Substitutions in a minibinder against PuuR

The target was PuuR, a helix-turn-helix transcriptional regulator from Roseovarius, possibly represented here only in part. The site spanned a helical patch in its N-terminal region and a neighboring group of loops that included the end of the chain.

Target sequence: MIGDRIKSLRRVRKLTLKQLADQVGISEGHMSKIENDKTQPSVGVLHKITQSLDVTIGLLFNEKNGHERPVSRAGERPVIDLDPVRRGTGIRLERIIPHSQDHILQCNIHIIEPGGSSEDHIQHVGEEVGYVLDGELDLFLDDDVYHLSKNDSFHFNSSRKHAYRNPGEAQTRILWANTPPTF

Starting binder, 69 residues in five helices: SLAEELLERFATGAATDEQRRELSLFFYMATGGRPQAQRIMAEDAARAARILSEQFPEEFEYLARLVLQ

Backbone model:
Amino acid sequence: MIGDRIKSLRRVRKLTLKQLADQVGISEGHMSKIENDKTQPSVGVLHKITQSLDVTIGLLFNEKNGHERPVSRAGERPVIDLDPVRRGTGIRLERIIPHSQDHILQCNIHIIEPGGSSEDHIQHVGEEVGYVLDGELDLFLDDDVYHLSKNDSFHFNSSRKHAYRNPGEAQTRILWANTPPTF
Amino acid sequence: SLAEELLERFATGAATDEQRRELSLFFYMATGGRPQAQRIMAEDAARAARILSEQFPEEFEYLARLVLQ
């Protein structure tokens, strides 16, 4: 699987098998087995391959030619059950922008069941903006609490400690973007 | 599956030091070494494994094959 991808990326860079193997610090025979999926490289060797090819690890696993699509359709976007940066319950994220190390924006719809909560405050470098599509939200910024409802919006520097919960009895949906991406 | 076994090992504390090191490096590569991701990995390897499995499922399955073989 990833062997074909490594070979393709190597050939685009006009590197011979020997040249890549030398850059990675393994034998040409070992590199050939990796490219033909006859052996699996260690994580350390895989790291050196990505550095030599100047690619992210995600590009090795993307079998589909990943040309960007500027439009995503309702019902076709991934929904995940775990906020990557938070320990929360009752929260799902609908990815508006697909994950990629190349983006400077992150945007999700936060789908928050009644009583759902991020639980922990987080803070990081960046800037946050959000808009309440449906339901209610309690937004906690440092020691402040803001109570929001449908059509309210918020904007703050990510360095403020922030957490949130759905205090209502109906599902809450928030269009939430930030830069830079936290994942 | 091997991915489920690896998740269970991290969830129960059964993962080896080597498996933790391999997860840490792979998670670093997948997340671009971003500070928040590094903090998660340092504080909660089980959570980092779950994030990798959910956000990067093909990568996590590959990792599971490498460290459980």

All structures and all statements about binding here came from computation, not from experiment. Each mutant was compared with the parent, meaning the best design up to that point. Substituted residues always belong to the binder.

1. The mutant carried glutamine in place of Ala37 (helix 3) and phenylalanine in place of Glu59 (helix 5). Ala37 had rested against target Phe183, and Glu59 against target Phe61. The modelled interface deteriorated, and the parent was kept. Gln37 added a hydrogen bond to the backbone of target Thr182, and Phe59 reached target Ile57 as well as Phe61. However, binder Phe26 lost target Leu46, Ile57 and Phe61. The new ring may have displaced it, although the two substitutions were not separated here.

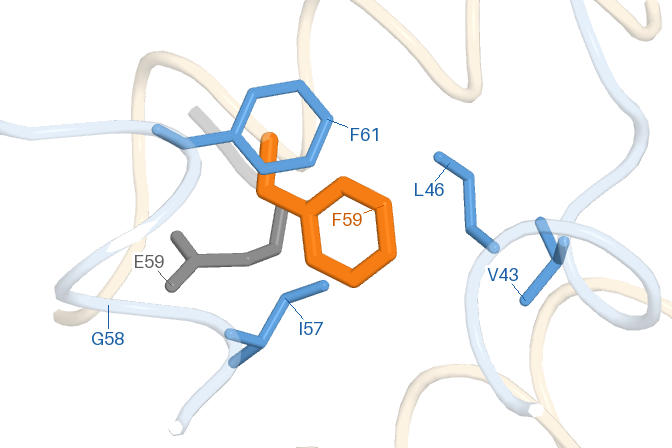
Phenylalanine in place of Glu59 near target Ile57 and Phe61, with the old side chain gray, the new one orange and target residues blue. These views use one predicted model apiece and draw its polar contacts as dashes; some don't hold up in repeat predictions, and the text doesn't count them.

2. Methionine went in place of Ala30 (helix 2) and leucine in place of Gln55 (helix 4). Ala30 had only grazed target Ile57, His99 and Gln101, while Gln55 had touched target Ile80 and hydrogen-bonded to target Arg95. Predicted binding was improved, and this mutant became the parent. Met30 lay against Ile57 and made a backbone hydrogen bond to His99; Leu55 met Ile80 and target Phe183. Added nonpolar contact plausibly outweighed the lost bond to Arg95, but neither substitution could be credited alone.

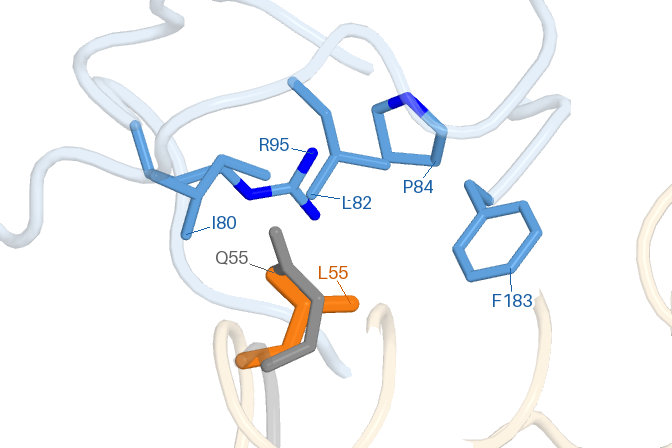
Leucine in place of Gln55, with target Ile80, Leu82, Pro84, Arg95 and Phe183.

3. Glutamine was put in place of Glu59, which lay against target Phe61. The substitution was predicted to be neutral and was not retained. Gln59 kept that contact and hydrogen-bonded to target Glu63. The two side chains are similar in shape, so charge apparently mattered little here.

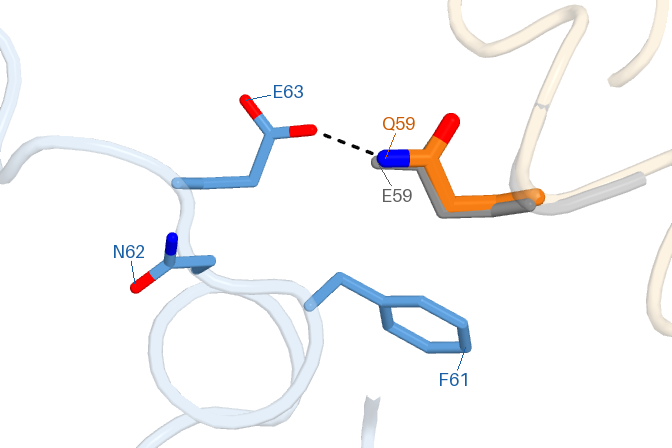
Glutamine in place of Glu59, with target Phe61, Asn62 and Glu63.

4. This mutant had isoleucine in place of Val67, a helix 5 residue with no persistent target contact. Computed binding went up, and Ile67 was carried forward. It made no persistent contact either, and binder Arg34 lost a hydrogen bond to the backbone of target Ser100. The contacts did not explain the gain; better packing within the binder was one possibility.

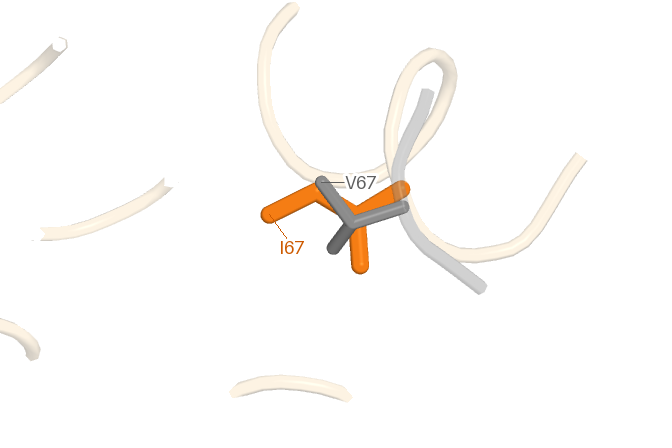
Isoleucine in place of Val67, with no target residue near enough to draw.

5. Proline was introduced in place of Leu55, which in this parent touched target Ile80, Arg95 and Phe183. The mutant was inferior by the score and was set aside. Pro55 reached only Ile80. Binder Phe27 also lost Phe183, and binder Arg47 lost hydrogen bonds to the backbone of target Asp83 and Pro84. Proline is short and lacks a backbone NH, so it probably both underfilled the space and disturbed the end of helix 4.

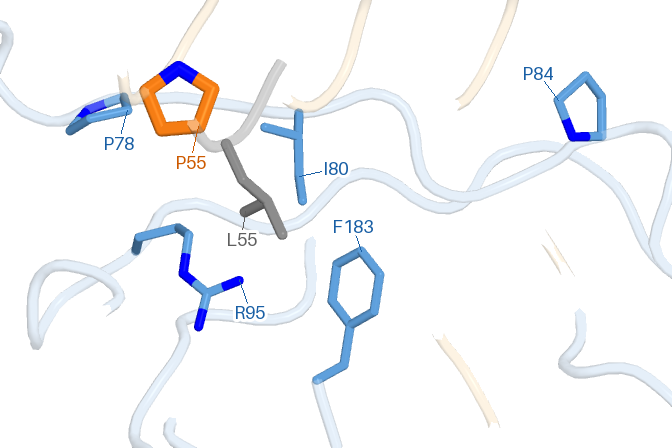
Proline in place of Leu55, with target Ile80, Pro84, Arg95 and Phe183.

6. Glutamine in place of Glu59, the neighbor of target Phe61, was tried again, now alongside Ile67. Predicted binding was unchanged, so the parent stood. Gln59 touched Phe61 as before, but the hydrogen bond to target Glu63 did not recur, suggesting that it was incidental.

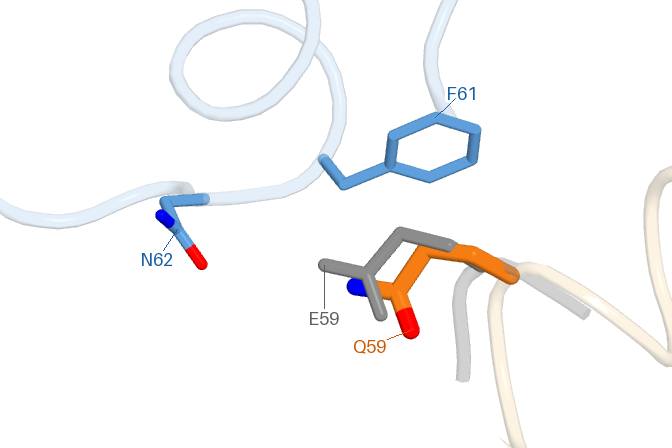
Glutamine in place of Glu59, beside target Phe61 and Asn62.

7. Phenylalanine in place of Glu59 was tested alone, at the same contact with target Phe61. Computed binding went down sharply, and the mutant was dropped. Phe59 spread over target Gly58, Phe61 and Asn62, while binder Met29 lost target Leu46. As in mutant 1, a ring here coincided with lost packing by helix 2. It probably crowded a spot that could accommodate the slimmer glutamate or glutamine.

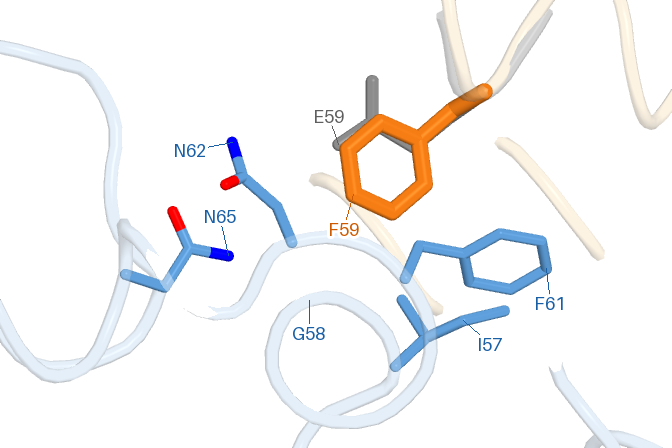
Phenylalanine in place of Glu59, with target Ile57, Gly58, Phe61 and Asn62.

8. The mutant combined arginine in place of Leu25 (helix 2) with glutamate in place of Arg47 and leucine in place of Ile51 (both helix 4). Leu25 had touched target Val43 and His47, and Ile51 target Pro84 and Phe183. Arg47 had hydrogen-bonded to the backbone of target Asp83, Pro84 and Arg86, despite lying against the like-charged target Arg87. The combination was predicted to be strongly deleterious and was not kept. Arg25 retained only Val43, Leu51 preserved the old contacts, and Glu47 had no lasting partner. The salt bridge from binder Asp44 to Arg87 also disappeared. Glutamate might have seemed a match for Arg87, but it cannot donate hydrogen bonds to backbone carbonyls as arginine does. That loss probably contributed, though no substitution was isolated.

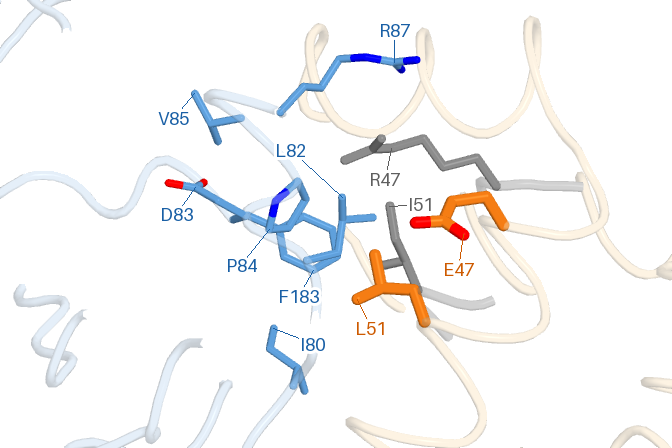
Glutamate in place of Arg47 and leucine in place of Ile51, with target Asp83, Pro84, Arg87 and Phe183.

9. Lysine went in place of Phe27 (helix 2), which lay against target Phe183, and glutamine in place of Glu59, next to target Phe61. The modelled interface deteriorated greatly, leaving the parent in place. Gln59 kept its contact, but Lys27 made no stable one. Binder Ile40 lost Phe183, binder Phe26 lost target Val43, and the salt bridge from binder Asp44 broke. Since Gln59 alone had been neutral in this parent, Lys27 was the likely cause, presumably because it put a charge into the nonpolar cluster around Phe183.

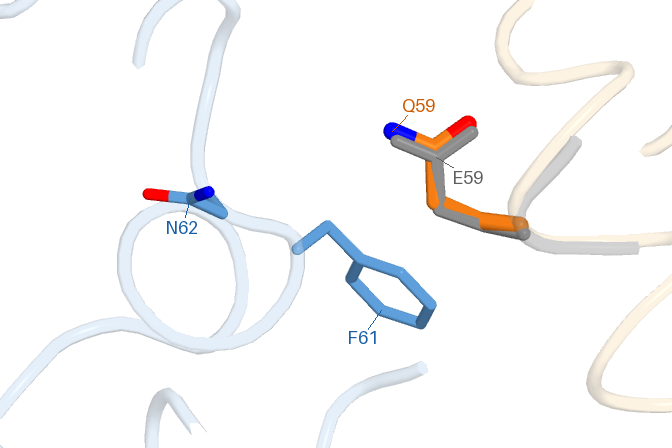
Glutamine in place of Glu59, shown with target Phe61 and Asn62.

10. The substitutions were asparagine in place of Phe26 (helix 2) and lysine in place of Tyr62 (helix 5). Phe26 had covered target Val43, Ile57 and Phe61; Tyr62 had touched target Ile2 and Phe61 and hydrogen-bonded to target Gln40. Predicted binding was greatly reduced, and the mutant was discarded. It could not be placed reliably on the target, so no new contacts could be assigned. Removing both rings likely stripped the hydrophobic patch of much of its cover, with the share of each unknown.

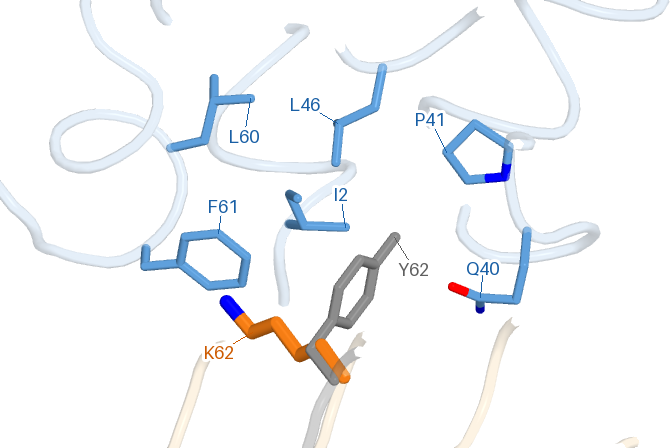
Lysine in place of Tyr62, with the mutant overlaid on the parent's pose near target Ile2, Gln40 and Phe61.

11. This mutant had glutamate in place of Gln36 (helix 3), aspartate in place of Glu58 (helix 5) and glutamine in place of Glu59. Gln36 had touched target His124 and Thr182, Glu58 nothing consistently, and Glu59 target Phe61. Computed binding stayed level, and the parent was retained. Glu36 kept only Thr182, Asp58 stayed clear of the target, and Gln59 remained on Phe61. These conservative polar exchanges apparently disturbed little.

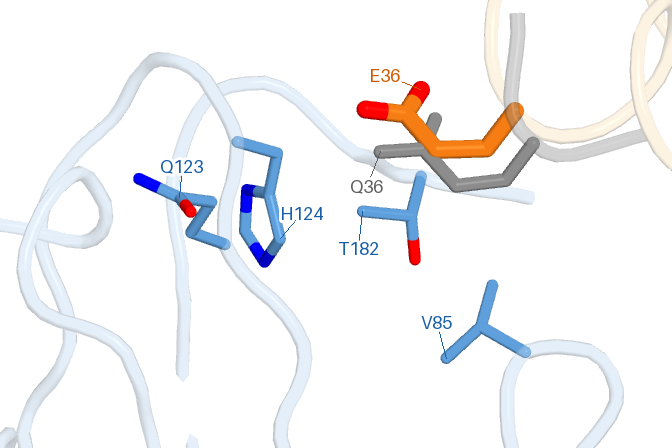
Glutamate in place of Gln36, with target Val85, Gln123, His124 and Thr182.

12. Phenylalanine in place of Leu23 (helix 2) was combined with glutamate in place of Gln36 and glutamine in place of Glu59. Leu23 had no regular target contact; Gln36 had met target His124 and Thr182, and Glu59 target Phe61. The mutant was superior by the score, and all three substitutions passed into the new parent. Glu36 and Gln59 preserved the old contacts, Phe23 gained none, and binder Glu22 acquired a hydrogen bond to the backbone of target Val43. Phe23 may have adjusted the seating of helix 2, but it was never tested alone.

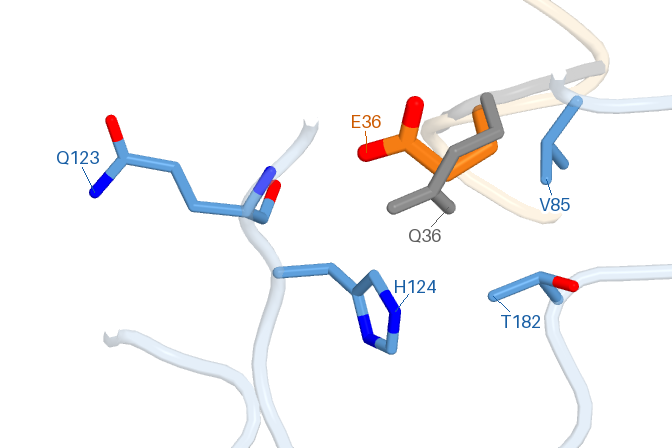
Glutamate in place of Gln36, beside target His124 and Thr182.

13. Alanine was put in place of Leu2 (helix 1) and aspartate in place of Glu58, neither of which had engaged the target steadily. The pair was predicted to be neutral and was not adopted. The new residues also stayed off the target, which probably explained the tolerance, although binder Arg50 lost target Leu82.

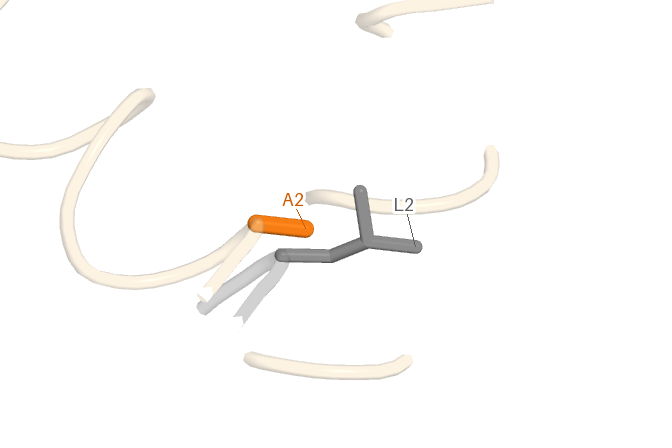
Alanine in place of Leu2, with no target residue within drawing range.

14. Aspartate in place of Glu58, which had no lasting target contact, was tested by itself. The modelled interface was essentially unaltered, and the parent stayed. Asp58 likewise found no partner, so the length of this acidic side chain seemed unimportant.

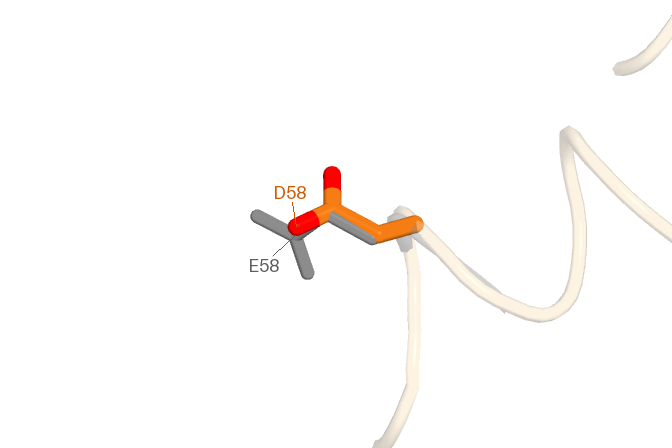
Aspartate in place of Glu58, with no target residue close enough to show.

15. The mutant carried methionine in place of Phe26, whose ring spanned target Val43, Ile57 and Phe61. Predicted binding was reduced, and Phe26 was kept. Met26 touched only Val43. Binder Tyr62 gained target Leu46 and a hydrogen bond to the backbone of target Pro41, evidently without compensating. Hydrophobicity alone seemed insufficient: the patch probably needed a broad ring, consistent with mutant 10.

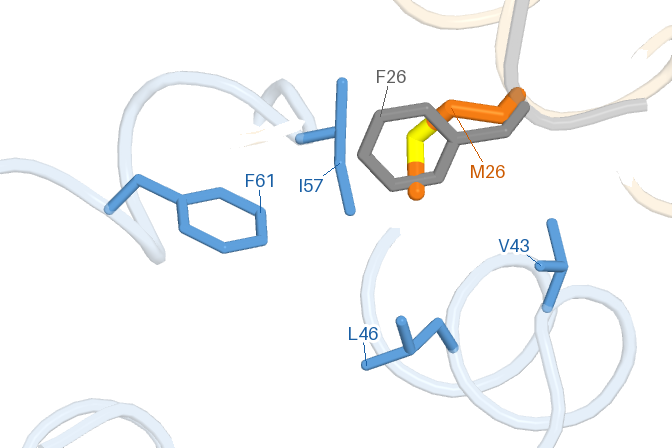
Methionine in place of Phe26, with target Val43, Leu46, Ile57 and Phe61.

16. Tyrosine went in place of Phe27, glutamine in place of Met30, and isoleucine in place of Arg34, in the loop after helix 2. Phe27 had touched target Phe183, and Met30 target Ile57. Arg34 had lain along target Pro181, Thr182 and Phe183, hydrogen-bonding to the backbone of target His103 and Pro181. Computed binding went down, and the mutant was not kept. Tyr27 only brushed Phe183, Gln30 kept Ile57 and made a backbone hydrogen bond to target Gln101, and Ile34 retained just Thr182. Binder Phe26 traded target Phe61 for Leu46. A looser hold on the target's C-terminus was a plausible reason, though the substitutions were not separated.

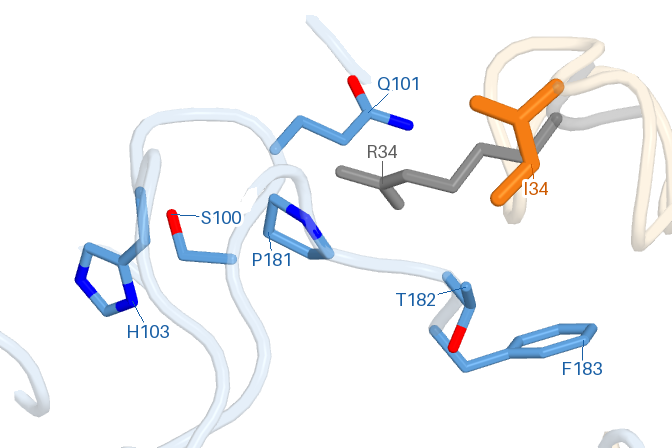
Isoleucine in place of Arg34, with target His103, Pro181, Thr182 and Phe183.

The best design overall was mutant 12, which had accumulated Phe23, Met30, Glu36, Leu55, Gln59 and Ile67. Its interface was modelled with confidence, and its predicted binding was greatly improved over the start.

Final sequence: SLAEELLERFATGAATDEQRREFSLFFYMMTGGRPEAQRIMAEDAARAARILSELFPEQFEYLARLILQ

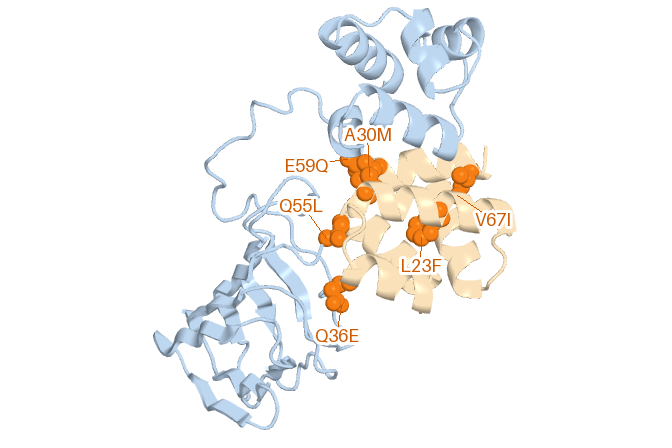
The whole final complex, with the target pale blue, the binder pale orange and the side chains that differ from the start as orange spheres.

The predictions favored a binder that covered two hydrophobic areas of the target. On the helical patch, formed by target Val43, Leu46, His47, Ile57 and Phe61, they favored an aromatic ring at binder position 26, accompanied by Leu25, Met29, Met30 and Tyr62. Around target Phe183 and the neighboring Ile80, Leu82 and Pro84, they favored nonpolar side chains, supplied by binder Phe27, Ile40, Ile51 and Leu55. The preferred designs also kept binder Arg34 and Arg47 as hydrogen-bond donors to the target's loop backbone, and binder Asp44 opposite target Arg87, though these were never varied singly.

Binder positions 2, 36, 58 and 59 tolerated the modest exchanges tried, and the retained Phe23 and Ile67 suggested that residues off the interface could also matter. The predictions argued directly against methionine at 26, proline at 55 and phenylalanine at 59. Less directly, they disfavored polar or charged replacements for the rings at 26, 27 and 62, and the removal of either backbone-binding arginine.